Substitutions in a minibinder against an archaeal PemK/MazF toxin

The starting design is a helical minibinder of 77 residues that has no reliably predicted position on its target, an archaeal PemK/MazF family toxin from a type II toxin-antitoxin system.

Target sequence: MKQKNLILIEYPSTDFESVKIRPALIISNDKLNIMSEDCIMVPLTTIMKDLPYSIIIQPNDLESGKLIKTSRIRIDRITSIKKDLIIKKIGVLNNKQFFNVKKEIKNLF

Starting design: QSEERRKLLDAAAAGQYALEQAEDKKTFSRKELKELLDGVEDKYADKLFDHLVPPGSKKLDRKIAIKRAQDLPKKLQ

The two are predicted to dock like this:
Amino acid sequence: MKQKNLILIEYPSTDFESVKIRPALIISNDKLNIMSEDCIMVPLTTIMKDLPYSIIIQPNDLESGKLIKTSRIRIDRITSIKKDLIIKKIGVLNNKQFFNVKKEIKNLF
Amino acid sequence: QSEERRKLLDAAAAGQYALEQAEDKKTFSRKELKELLDGVEDKYADKLFDHLVPPGSKKLDRKIAIKRAQDLPKKLQ
Repeated sequence: MKQKNLILIEYPSTDFESVKIRPALIISNDKLNIMSEDCIMVPLTTIMKDLPYSIIIQPNDLESGKLIKTSRIRIDRITSIKKDLIIKKIGVLNNKQFFNVKKEIKNLF
Repeated sequence: QSEERRKLLDAAAAGQYALEQAEDKKTFSRKELKELLDGVEDKYADKLFDHLVPPGSKKLDRKIAIKRAQDLPKKLQ
């Protein structure tokens, strides 16, 4: 687990037996990611309506891996997640957009 | 055994997600599924395809394949 990784996570459906699979960005630093059973992440969505405290990323904003659709990073949905719920790494966000992520996190205050 | 099942189920989860995102395309060949599953070993992509393809067909139907991928963990226990 490394900072800037885009990952697929599973989390339980509220009303169903099925598990929902959703992409997320790891924002916690590499020291925390090694030391903890958890990492800190923000979810992605493909919903394109105007959402405050979100950053639009495009497939070519990855320095590696593959993002199929333009997505929004939901900065206002910072969450701690157990690492064993991470299914796979799908890519790495480039430094330019990760800098914007950090900047937008500061705007929550 | 259990490692093989886990890798197949990880491929199914990746496949479900990728197929859900690929709304512009109704069907997928084996090659097209492998291209969609970046970073998945060919062995498991092939096994996944065999689970997702309708009997007698050479192509996945996107909506049916999503459902079959969702159901695969329960089917394999």

Every structure and binding outcome here is a computed prediction, not a laboratory measurement. Each variant is made from the current lead, meaning the best design so far, and is compared with it. All substitutions are in the binder.

1. Relative to the starting design, would Q21E be expected to raise or lower binding? Result: Lower it, most likely. The substitution turns a neutral amide in helix 1 into a negative carboxylate. Neither design can be placed reliably on the target, so no contact explains the loss.

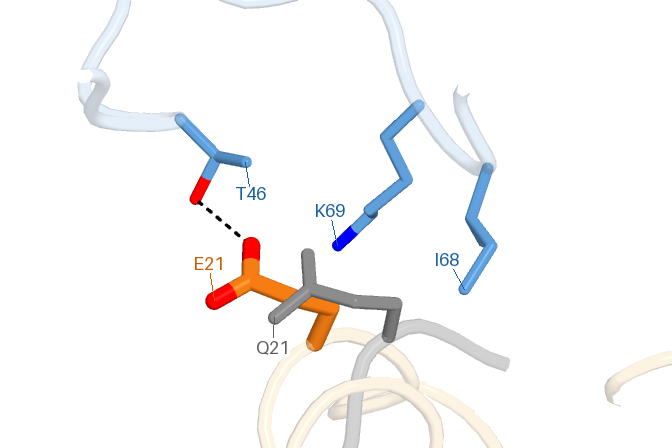
Q21E is shown with target T46, I68 and K69, with the old side chain gray, the new one orange and target residues blue. Throughout, dashed lines are the polar contacts of just the one model drawn; the text goes by what most predictions agree on, which may be fewer bonds.

2. With Y17V, would the binder hold the target more firmly? Result: No, it is predicted to hold less firmly. A large aromatic side chain in helix 1 becomes a small branched one. This may remove useful surface, but the pose is uncertain both before and after.

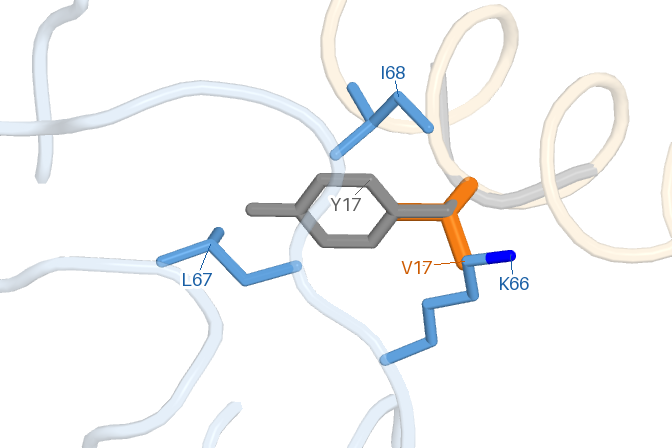
Y17V is shown with target K66, L67 and I68, with the old binder laid onto the new pose.

3. In brief, what is the expected effect of Q16D on binding? Result: It is expected to diminish binding. This helix 1 side chain becomes shorter and acidic, again with no dependable pose from which to read a cause. The starting design remains the current lead.

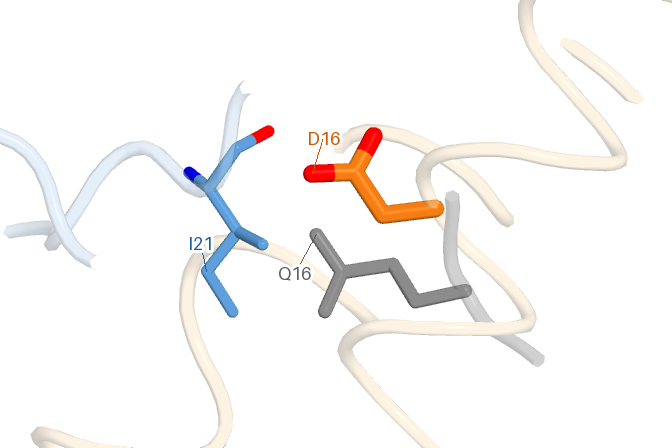
Q16D is shown with target I21.

4. Does D10E weaken the interaction between binder and target? Result: No, the predicted interaction tightens greatly. The binder now takes a well-defined pose, with E10 in helix 1 resting against target I87. Glutamate keeps the charge of aspartate and adds a methylene group, which may supply the reach needed to meet that nonpolar side chain. This variant becomes the current lead.

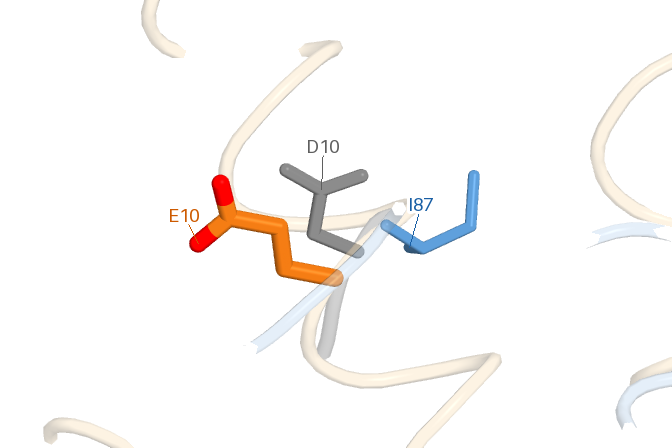
D10E is shown with target I87.

5. Would Y17F strengthen the binder's grip? Result: No, predicted binding stays roughly where it was. Either ring lies against target L8, P23 and I90, which suggests that this hydrophobic patch has little need of the tyrosine hydroxyl. Elsewhere, binder Q21 gains a hydrogen bond to the backbone of target K69, while binder Q16 loses its packing against target K20. The current lead keeps Y17.

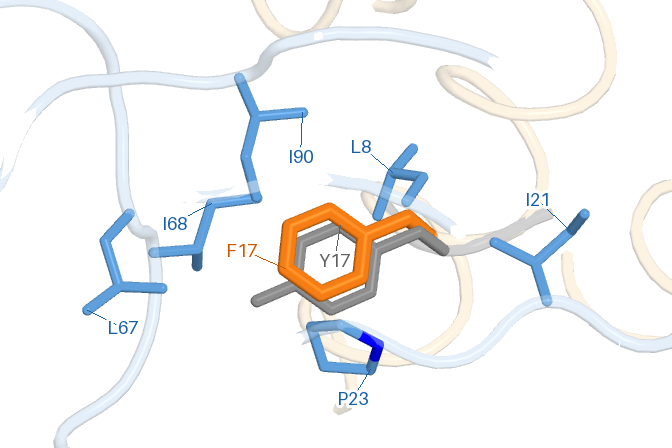
Y17F is shown with target L8, I21, P23, L67, I68 and I90.

6. A13F: keep or toss, as far as binding goes? Result: Toss; predicted binding worsens sharply. In the current lead, the methyl group of A13 in helix 1 fits against target I21 and I87. With phenylalanine, the binder has no reliable pose. The site is hydrophobic, but the helix probably lies too close to these target strands to admit a ring.

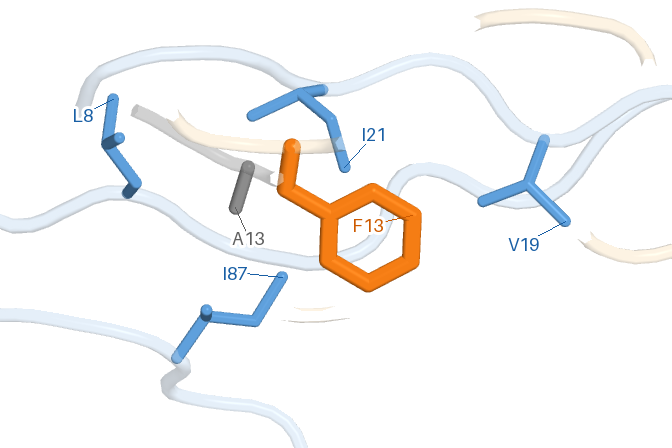
A13F is shown with target L8, V19, I21 and I87.

7. Relative to the current lead, would A13V together with G39D be expected to raise or lower binding? Result: Lower it, most likely by a wide margin. Beforehand, binder A13 sits against target I21 and I87, and binder loop residue G39 grazes target K88; afterward, the placement is uncertain. Even valine may crowd position 13, or the loop may need glycine's flexibility, but the two effects cannot be separated.

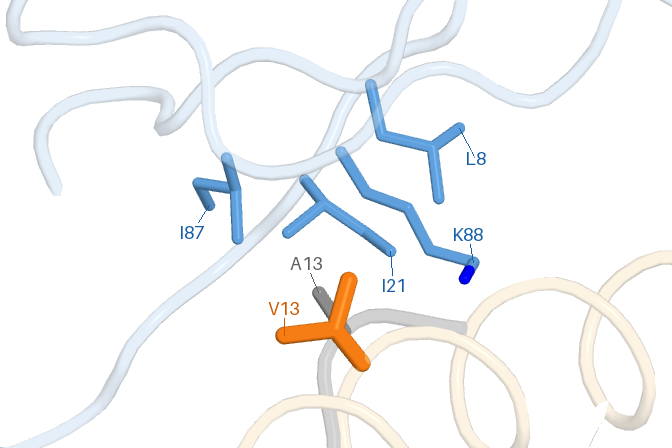
A13V is shown with target L8, I21, I87 and K88.

8. If it carried E10L, would the binder hold on more firmly? Result: No, far less firmly, according to the prediction. Binder E10 lies against target I87, and although leucine seems a natural partner for isoleucine, the defined pose is lost. Since aspartate also does poorly, the position may need both glutamate's length and its charged tip. E10 stays.

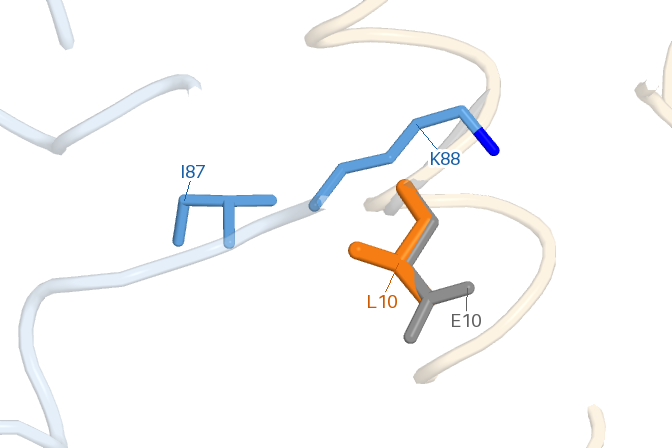
E10L is shown with target I87 and K88, with the variant laid onto the earlier design's pose.

9. What effect on binding is expected from A18Y? Result: It is expected to enhance binding. Alanine at this helix 1 position only brushes target I68, whereas tyrosine packs against target K66 and I68 and hydrogen bonds to the K66 backbone. The backbone of binder L36 also gains a hydrogen bond to target K66. The ring appears to fill open space beside this target loop while offering it a polar group. The current lead now carries D10E and A18Y.

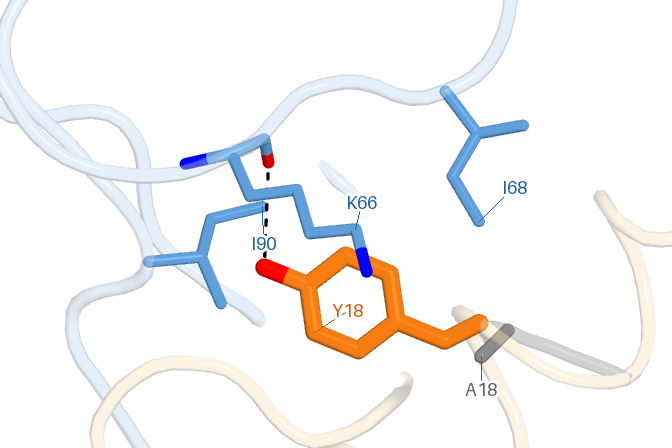
A18Y is shown with target K66, I68 and I90.

10. Does the pair L36Q and K74E weaken the interaction? Result: Yes, the modelled interaction weakens greatly. In helix 2, binder residue 36 loses its backbone hydrogen bond to target K66 and only skims K66 and I68. In helix 4, binder K74 has a salt bridge with target E17, whereas E74 finds no lasting contact, perhaps because like charges repel. Binder Q16 also loses its hydrogen bond to the backbone of target I21, and binder Y18 loses both its bond and its packing with target K66. Neither substitution can be blamed alone, and both are dropped.

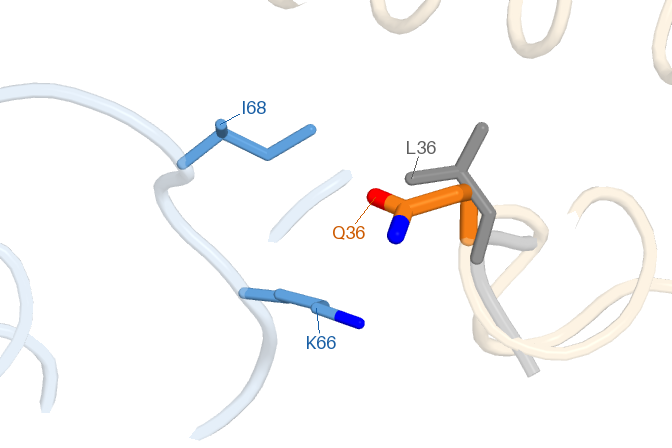
L36Q is shown with target K66 and I68.

11. Would Y18I with D38G strengthen the grip on the target? Result: No, the predicted grip is much weaker. In the current lead, Y18 engages target K66 and I68, and binder loop residue D38 also leans on K66. The variant has no dependable pose. Isoleucine lacks tyrosine's reach and hydroxyl, and glycine removes a side chain altogether, so either or both could be responsible.

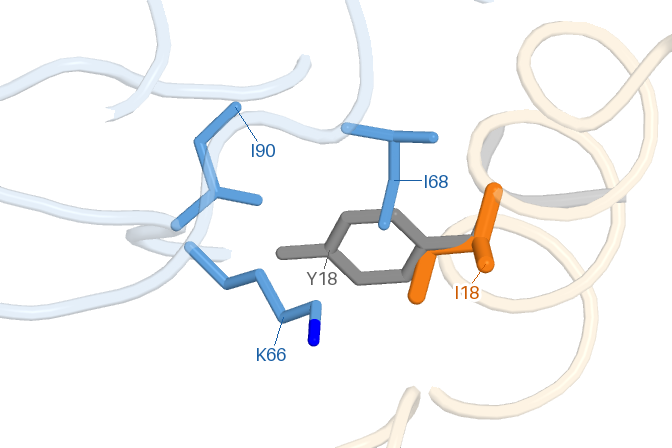
Y18I is shown with target K66, I68 and I90.

12. Would Q21E, now made alongside E10 and Y18, be expected to raise or lower binding? Result: Lower it, most likely. Glutamine and glutamate both rest against target I68 and K69, so the contacts do not explain the drop. The new carboxylate forms no salt bridge with K69, a reminder that a nearby opposite charge does not guarantee a gain. Q21 stays.

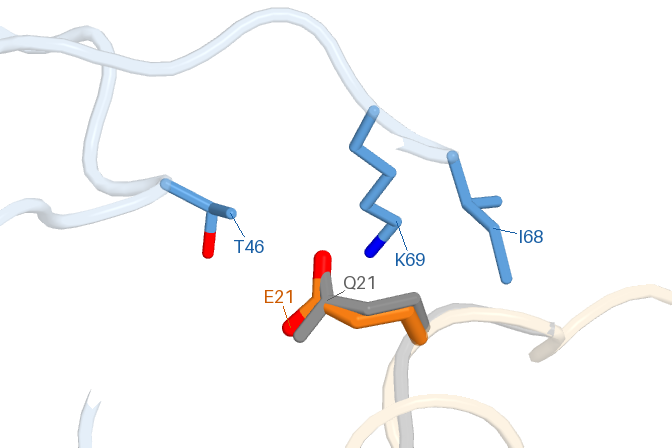
Q21E is shown with target T46, I68 and K69.

13. Would the binder hold the target more firmly with K74Y? Result: No, it is predicted to hold about as firmly as before. The lysine's salt bridge with target E17 gives way to tyrosine packing along target F16, E17, S18 and V19. Broader contact with this loop plausibly makes up for the lost charge pair. The current lead keeps K74.

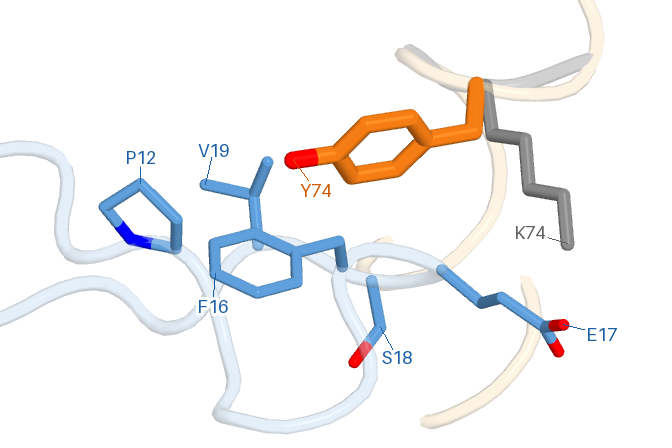
K74Y is shown with target P12, F16, E17, S18 and V19.

14. A14R: keep or toss? Result: Toss; computed binding is far worse. Binder A14 in helix 1 sits against target K88, and with arginine the binder can no longer be placed with confidence. A long, positive side chain probably crowds this spot, and it may also repel the lysine.

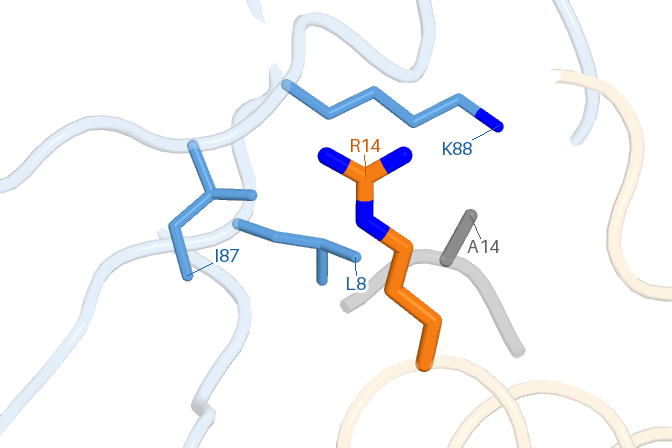
A14R is shown with target L8, I87 and K88.

15. Compared with the current lead, would Y17Q plus K74L be expected to raise or lower binding? Result: Lower it, most likely by a great deal. The binder gives up the ring that covers target L8, P23 and I90 as well as the charge that pairs with target E17, and its pose becomes uncertain. The results for Y17V and Y17F make the missing ring a reasonable suspect, but K74L is not tested alone.

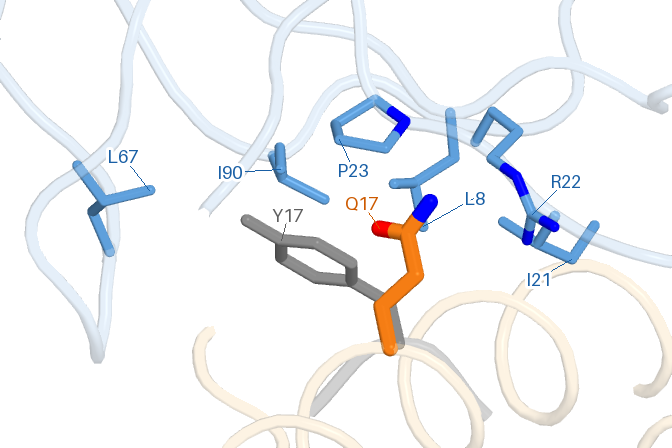
Y17Q is shown with target L8, I21, R22, P23, L67 and I90, with the variant laid onto the earlier design's pose.

16. Given Y18E, would the binder hold on more firmly? Result: No, its predicted hold is far weaker. Binder Y18 lies against target K66 and I68 and bonds to the K66 backbone, while the glutamate variant has no reliable pose. An acid might seem suited to a neighboring lysine, but it probably cannot replace the ring's packing surface or the hydroxyl's hydrogen bond.

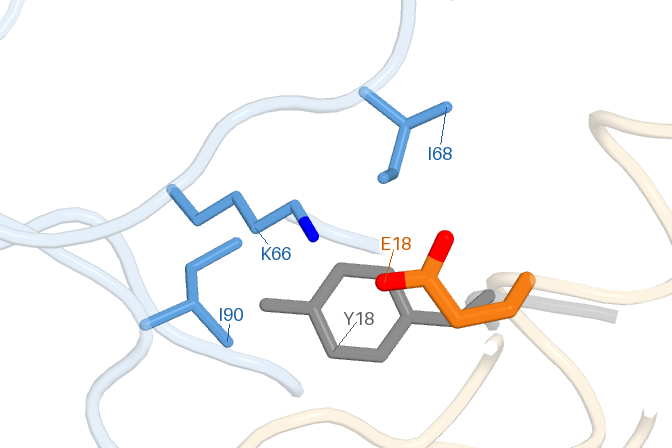
Y18E is shown with target K66, I68 and I90.

17. In short, what is the expected effect of E23D combined with D71K? Result: The pair is expected to enhance binding. Binder loop residue 23 keeps its salt bridge with target K69, and residue 71 in helix 4 only grazes target E17 and S18 before and after. Binder Q21 stops packing against target K69. These contacts do not account for the gain. Replacing an acid with a base near target E17 may help, but neither substitution is isolated. Both are carried forward.

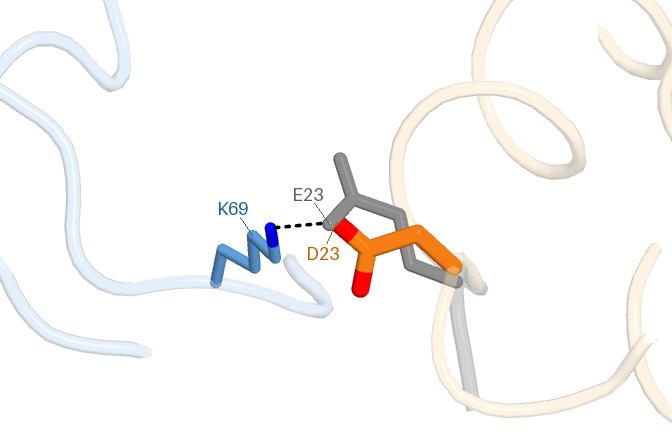
E23D is shown with target K69.

The best design overall is variant 17, which carries D10E, A18Y, E23D and D71K. It has a confidently modelled interface and is predicted to bind far better than the starting design.

Final design: QSEERRKLLEAAAAGQYYLEQADDKKTFSRKELKELLDGVEDKYADKLFDHLVPPGSKKLDRKIAIKRAQKLPKKLQ

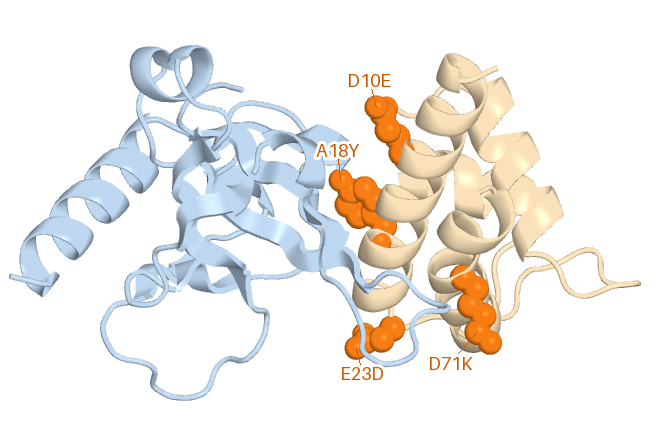
The whole final complex is shown with the target pale blue, the binder pale orange and the side chains that differ from the start as orange spheres.

The predictions favor a binder that lays helix 1 across the target's strands, with small side chains where the fit appears close. Binder A13 meets target I21 and I87, and binder A14 meets target K88. At position 10, against target I87, glutamate is strongly preferred to aspartate or leucine. Position 17 suits an aromatic ring, either tyrosine or phenylalanine, over target L8, P23 and I90, and position 18 suits tyrosine against target K66 and I68. Glutamine is favored over the acids tried at positions 16 and 21: binder Q16 hydrogen bonds to the backbone of target V19 and I21, and binder Q21 rests on target I68.

Around that helix, the favored design pairs binder D23 with target K69 and offers the backbone of binder E35 and L36 to target K66. In helix 4, binder Q70 makes a backbone-to-backbone hydrogen bond with target V19, binder P73 lies against the same valine, and binder K74 contacts target E17, where tyrosine does about as well.

The predictions argue against a bulky ring at position 13, arginine at 14, valine at 17, and acidic side chains at 16, 18 or 21, even where a target lysine is close. They also disfavor A13V with G39D, L36Q with K74E, Y18I with D38G, and Y17Q with K74L, though that evidence applies only to the pairs.